Nanobody variants against a PIN domain-containing protein

This mostly helical site on a PIN domain-containing protein posed a mixed chemical problem. Leucines, valines and phenylalanines lay beside acidic side chains and asparagines, so a binder had to cover a greasy surface without stranding polar groups away from water.

Target sequence: MSEIIMDTNILCSGLYSASGASFKILEHLAAGRIRLALSTPLLFEYEDVLKRNQTKLNLLDEDIDVVLDNLCAFSRFQKVYFLWRPYLPDAKDDLVLELAVAAKVKTVVTHNLKDFVGIDKFGVEAIVPKTLLERL

Starting nanobody sequence: EVQLVESGGGLVQPGGSLTLSCAASGSSISLYDVAWYRQAPGKKRELVAGIRRTGKASYMDSVKGRFTISRDNAKNSVYLQMNSLRAEDTAVYYCAARGKGSFLYNYWGQGTLVTVSS

Predicted structure:
């Protein structure tokens, strides 16, 4: 069973269109074919992205709660202590890399590969959803 | 696997009331969160109201206070009571169900037309 970290843009795009690769990742997660590693900071980022896009995604407040509850249920929680200096261009992306290192998860799934240039030195790779699906 | 059939649509005058029904078969509706969606011609399908397996109901602001969603697990059905109807409520209304662990509603009925017109 593959274990991954999912960037926030995967969640948002997966809920936007049921025909896309990101939604298929959500289906595999729900079916137990892949597993998420999750941290409290990343969970808050998931909540923030859903609220900021709530109208575009056609979500009630209750739907946001359901999505977050499901993500928690399908995830392994990893405590992360944030003592790192900024490494990546966007500090929010550092929390994803820090989780990957702490959880010993080698795969980050994202639409924005440019945000994660250089993470291979930590034994972590960033891939797009289609690449993950091809490996399953 | 649940199948859903909507009924109760029709023509109604502004200010009027209508009750939509969503009858489930093939599985107990008690296992599902259920929602009503609507789609007006040329517009994107929009969420109207939802009801959890627990009976907790939620509503979009545009219908809050006018619409009431309810479930009757013994009749294997979910209802949408629509009061104080307006022309902008004219749409095809769809019932949708979501099982435990699903991120989106993945079982859909064929829809029932509601027309609010003089």
């Amino acid at each position: 069973m593959s274990e991954i970290i999912m960037d926030t843009n995967i969640l948002c795009s997966g809920l936007y269109s049921a025909s896309g690769a990101s939604f298929k990742i959500l289906e595999h997660l729900a079916a137990g074919r892949i597993r998420l590693a999750l941290s409290t900071p990343l969970l808050f980022e998931y909540e923030d992205v859903l609220k900021r896009n709530q109208t575009k995604l056609n979500l009630l407040d209750e739907d946001i709660d359901v999505v977050l509850d499901n993500l928690c249920a399908f995830s392994r929680f990893q405590k992360v202590y944030f003592l790192w200096r900024p490494y990546l261009p966007d500090a929010k992306d550092d929390l994803v890399l820090e989780l990957a290192v702490a959880a010993k998860v080698k795969t980050v799934v994202t639409h924005n590969l440019k945000d994660f240039v250089g993470i291979d030195k930590f034994g972590v790779e960033a891939i797009v959803p289609k690449t993950l699906l091809e490996r399953l | 696997e649940v199948q859903l059939v909507e009924s109760g649509g029709g023509l109604v005058q502004p200010g009027g009331s209508l009750t939509l029904s969503c009858a489930a078969s093939g599985s107990s509706i008690s296992l599902y969160d259920v929602a009503w969606y609507r789609q007006a011609p040329g517009k994107k399908r929009e969420l109207v109201a939802g009801i959890r397996r627990t009976g907790k109901a939620s509503y979009m602001d545009s219908v809050k206070g006018r619409f009431t969603i309810s479930r009757d697990n013994a009749k294997n059905s979910v209802y949408l009571q629509m009061n104080s109807l307006r022309a902008e409520d004219t749409a095809v209304y769809y019932c949708a169900a979501r099982g435990k662990g699903s991120f989106l509603y993945n079982y859909w009925g064929q829809g029932t037309l509601v027309t609010v017109s003089s």

All structures, and all calls on whether binding rose, fell or held, were computed rather than measured. Numbering ran sequentially along each chain, without an antibody scheme.

At the start, the nanobody's CDR3 loop set Phe103 and Leu104 against the target's hydrophobic patch, while its Arg98 formed a salt bridge with target Asp63. CDR2 met target Glu62, and the framework met target Asn58 and Leu60. All mutations were in the nanobody.

In round 1, the R52Y, S58K, G101V, F103R variant was judged likely to bind far less avidly than the start. Phe103 had packed against target Leu26, Val67, Asn70, Leu71 and Phe74, while Arg52 and Ser58 had touched target Glu62. The variant could not be placed reliably. Burying a charge in the hydrophobic patch was a plausible cost, although the other mutations may have contributed.

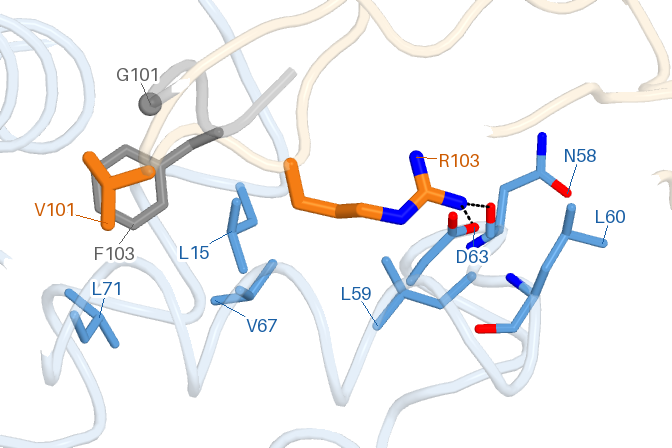
F103R and G101V near target Leu15, Val67 and Leu71, with old side chains gray, new ones orange and target residues blue. These views use one predicted model apiece and draw its polar contacts as dashes; the text counts only contacts that most of the models share.

In round 2, D33T, T54S, A57T and G101Y were evaluated together, and the prediction was unfavorable relative to the start. Asp33 in CDR1 had only brushed target Val66, Gly101 had grazed target Ala30, Asn70 and Phe74, and the two CDR2 residues had no lasting contact. Tyrosine may have crowded CDR3, but there was no dependable structure to check. The starting design was retained.

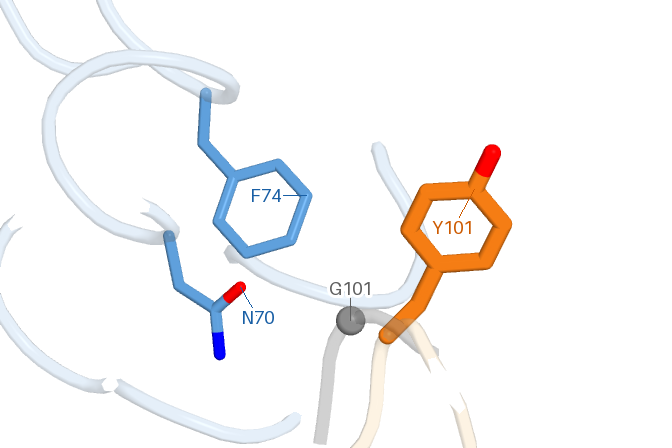
G101Y with target Asn70 and Phe74, the variant laid onto the earlier design's pose.

Following G99P and F103W in round 3, the target was predicted to be bound better than by the start. Trp103 kept the phenylalanine's partners, reached target Leu15 as nanobody Leu104 lost it, and hydrogen-bonded to the backbone of target Leu26. Indole offers both a broader surface and an NH donor, which probably suited this patch. Pro99 made no steady contact, though it may have stiffened CDR3. Both mutations were carried forward.

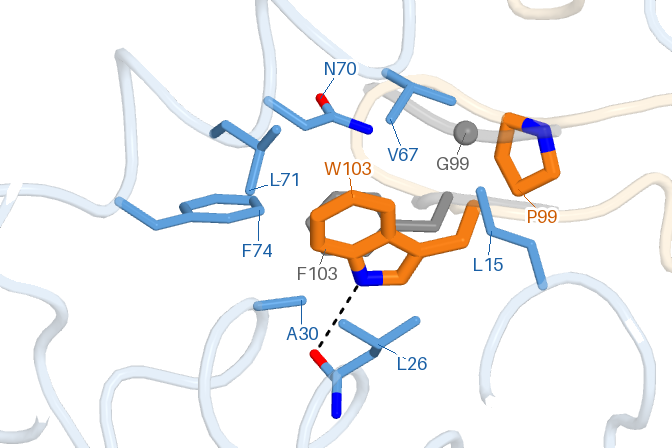
F103W and G99P with target Leu15, Leu26, Val67 and Phe74.

Model output for S58G, K100P, S102A and W103F in round 4 was greatly improved binding over the best design so far. Ala102 made a backbone hydrogen bond to target Asn70, which Ser102 had only grazed in the preceding design. Gly58 gave up most of the serine's packing against target Leu60 and Glu62, and position 100 stayed off the target. Phe103 lost the bond to target Leu26, and target Leu15 returned to nanobody Leu104. A better-shaped loop may have outweighed the lost contacts, but no single mutation could be credited. All four were carried forward.

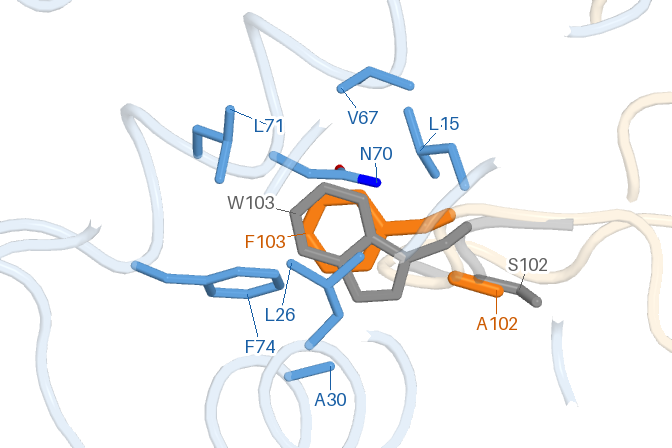
W103F and S102A with target Leu15, Leu26, Asn70 and Phe74.

Applied to that design in round 5, D33V was predicted to disfavor binding strongly. Asp33 had made only glancing contact with target Val66, and the variant gave no trustworthy pose, so contacts did not explain the loss. The aspartate may have supported the nanobody's own loop structure, and it was kept.

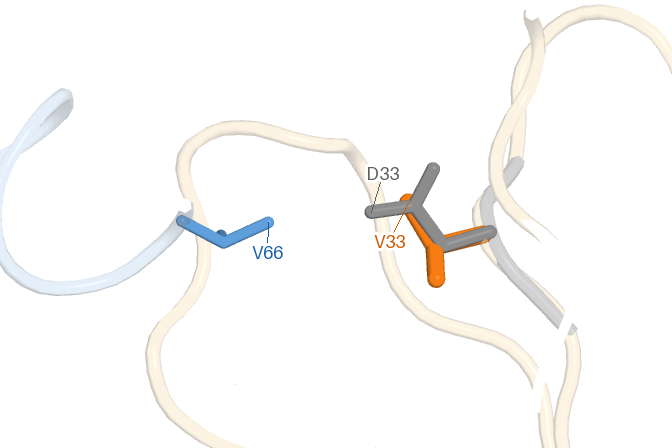
D33V with target Val66, the variant superimposed on the earlier design's pose.

In round 6, the A57T, G58S, G101Y, N106E variant was expected to bind far less avidly than the best design so far. Ala57 and Gly58 had lightly touched target Glu62, Gly101 had skimmed the hydrophobic patch, and Asn106 had no regular partner. With no reliable placement for the variant, the cause remained open, and the set was dropped.

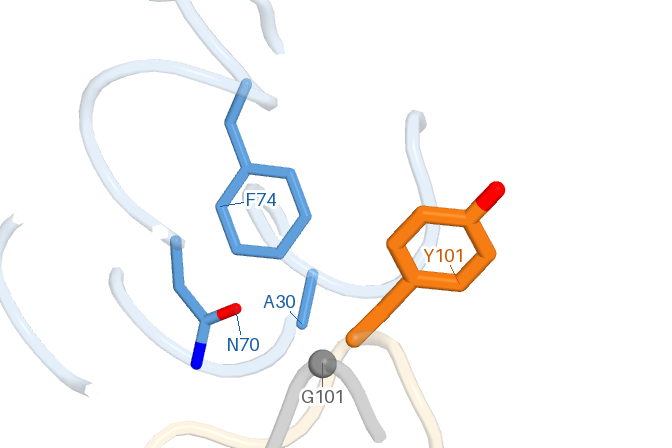
G101Y with target Ala30, Asn70 and Phe74.

In round 7, D33M, Y59V, G101T and L104W were evaluated, and the computed call was strongly unfavorable. Leu104 had rested against target Leu15 and Phe23, whereas the other three residues made only marginal contacts. Tryptophan may have been too bulky there, but the new pose was uncertain, and replacing Asp33 could also have been responsible. None was kept.

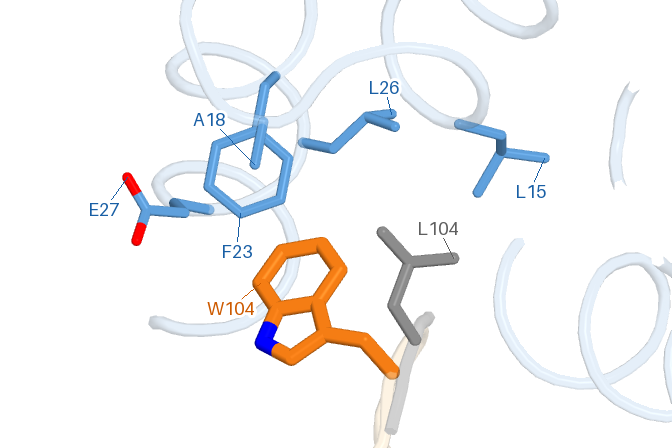
L104W with target Leu15, Ala18 and Phe23.

Following Y105L in round 8, the target was expected to be bound far worse than by the best design so far. Tyr105 in CDR3 had hydrogen-bonded to target Asp63, which a leucine side chain cannot do. No convincing complex emerged. The single mutation suggested that the hydroxyl, the ring or both mattered, and the tyrosine stayed.

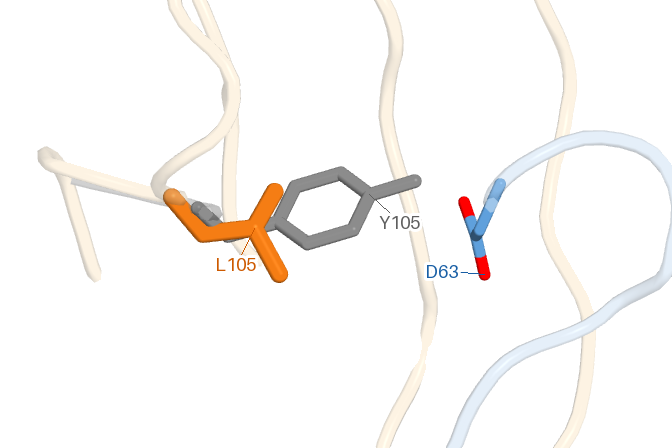
Y105L with target Asp63, the variant overlaid on the earlier design's pose.

Model output for R52H, K56N, G58H and G101L in round 9 was severely impaired binding. Arg52 and Lys56 had both lain against target Glu62. Shorter, largely neutral replacements would plausibly complement that acidic surface less well, although the variant's position was unresolved and two glycines had also gained bulk. The set was discarded.

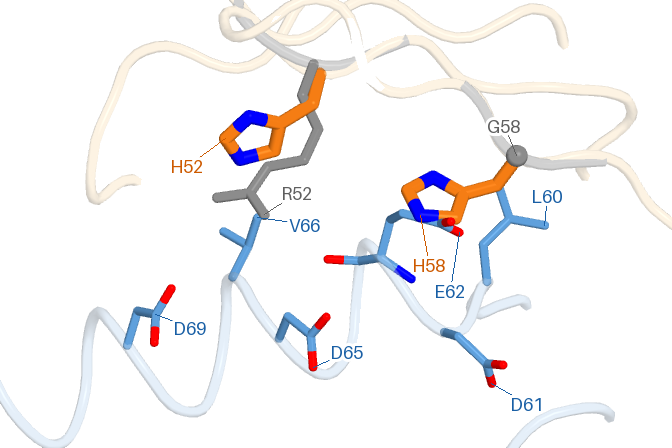
R52H and G58H with target Leu60, Glu62 and Asp65, the variant laid onto the earlier design's pose.

Applied to the best design so far in round 10, P100K and G101Y disfavored binding in the model. Tyr101 made a backbone hydrogen bond to target Asn70 and packed against target Phe74, both only grazed by the glycine, while position 100 still had no steady contact. These added contacts did not explain the decline. Losing proline's rigidity or glycine's backbone freedom may have cost more, and neither mutation was kept.

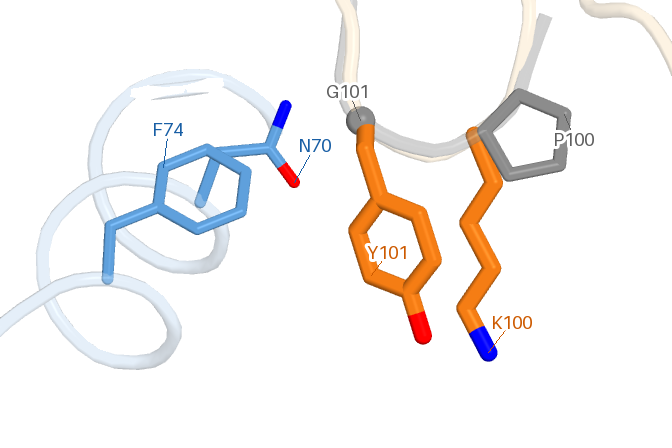
G101Y and P100K with target Asn70 and Phe74.

In round 11, the D33E, R98G variant was judged likely to bind far less avidly than the best design so far. Glycine removed the side chain that had paired with target Asp63 and leaned on target Val66, and no credible pose was found. The missing salt bridge was a reasonable suspect, but the sensitive Asp33 had changed too. Both mutations were dropped.

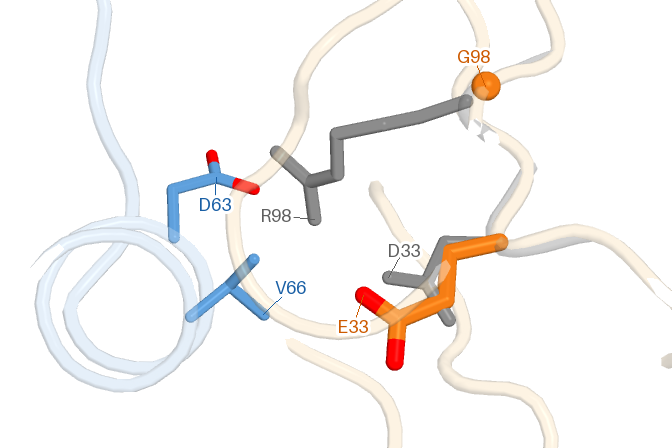
R98G and D33E with target Asp63 and Val66, the variant superimposed on the earlier design's pose.

In round 12, F103W was evaluated alone, and the prediction was favorable. Trp103 retained the phenylalanine's contacts, added target Phe23 and restored the hydrogen bond to the backbone of target Leu26. This time nanobody Leu104 kept target Leu15. The gain could be assigned to tryptophan, probably through its wider ring and its donor group, and it was carried forward.

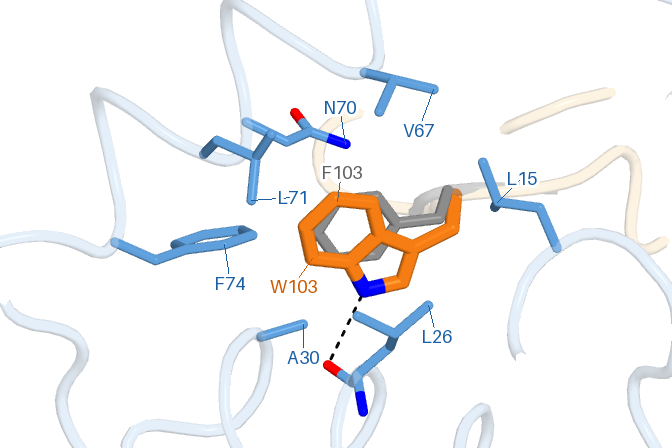
F103W with target Leu26, Val67, Leu71 and Phe74.

Following A57Y and A102N in round 13, the target was predicted to be bound worse than by the round 12 design. Tyr57, like the alanine, scarcely reached target Glu62, and Asn102 kept the backbone bond to target Asn70. Nanobody Leu104, however, lost target Leu15. The larger side chains gained nothing visible and may have shifted CDR3, and both alanines stayed.

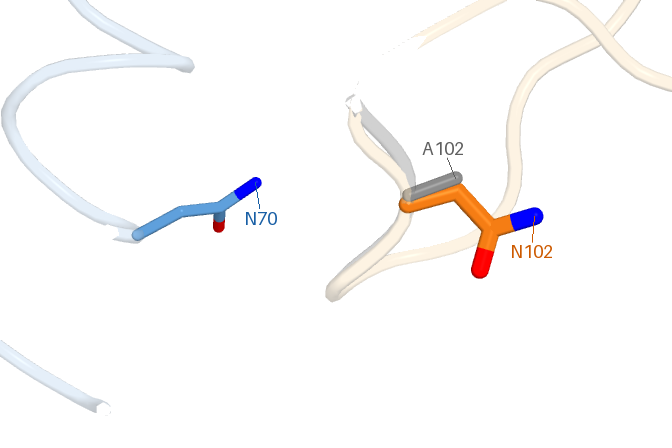
A102N with target Asn70.

Model output for G50I and A102Q in round 14 was sharply impaired binding. Gly50 in CDR2 had just touched target Leu60, and Ala102 had bonded to target Asn70 through its backbone. Added bulk at either position may have disturbed the fit, although no reliable structure showed this. Neither mutation was retained.

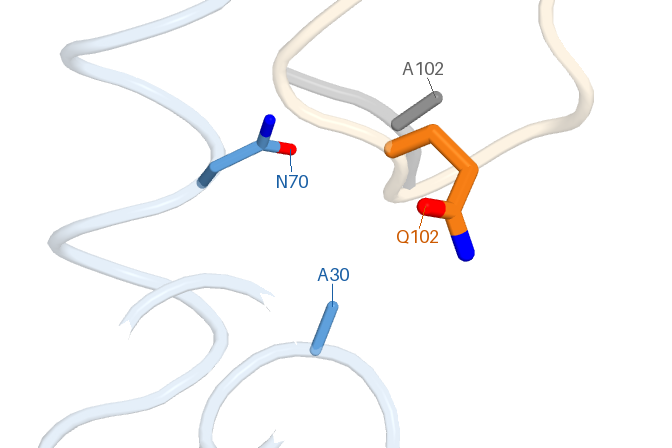
A102Q with target Ala30 and Asn70.

Applied to the best design so far in round 15, A57T, G101Y, W103F and N106D were predicted to disfavor binding strongly. Phe103 lacked the tryptophan's contact with target Phe23 and its bond to target Leu26, while the other three positions remained marginal or out of contact. Round 12 suggested that the reversion accounted for some of the loss, but the contacts explained nothing further. The set was dropped.

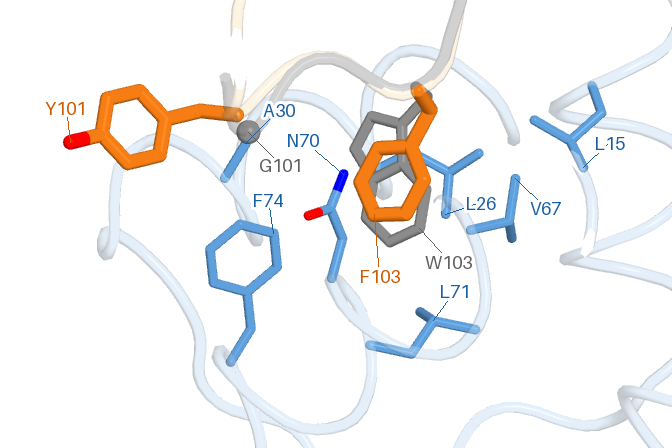
W103F and G101Y with target Leu26, Ala30, Asn70 and Phe74.

The best design overall was that of round 12, predicted to bind far better than the start, with a confidently modelled interface. It carried S58G, G99P, K100P, S102A and F103W.

Final sequence: EVQLVESGGGLVQPGGSLTLSCAASGSSISLYDVAWYRQAPGKKRELVAGIRRTGKAGYMDSVKGRFTISRDNAKNSVYLQMNSLRAEDTAVYYCAARPPGAWLYNYWGQGTLVTVSS

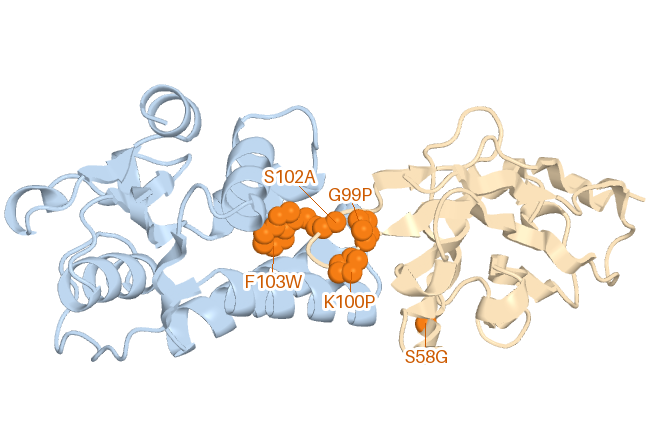
The whole final complex, with the target pale blue, the nanobody pale orange and side chains that differ from the start as orange spheres.

The predictions favored a nanobody with tryptophan at 103, covering the target's hydrophobic patch and bonding to its Leu26 backbone, and leucine at 104 against target Leu15 and Phe23. On the acidic side, they favored positive or hydrogen-bonding partners: nanobody Arg98 and Tyr105 for target Asp63, and nanobody Arg52 and Lys56 for target Glu62. Of these, only positions 103 and 105 were tested singly. Framework Leu47 and Met60 covered target Leu60 but were never varied.

The preferred CDR3 also had prolines at 99 and 100, glycine at 101 and a small alanine at 102, whose backbone met target Asn70. The predictions argued against replacing nanobody Asp33, despite its slight contact. Less directly, since these mutations came in groups, they also argued against a charge at 103 and added bulk at 50, 57, 58, 101, 102 or 104.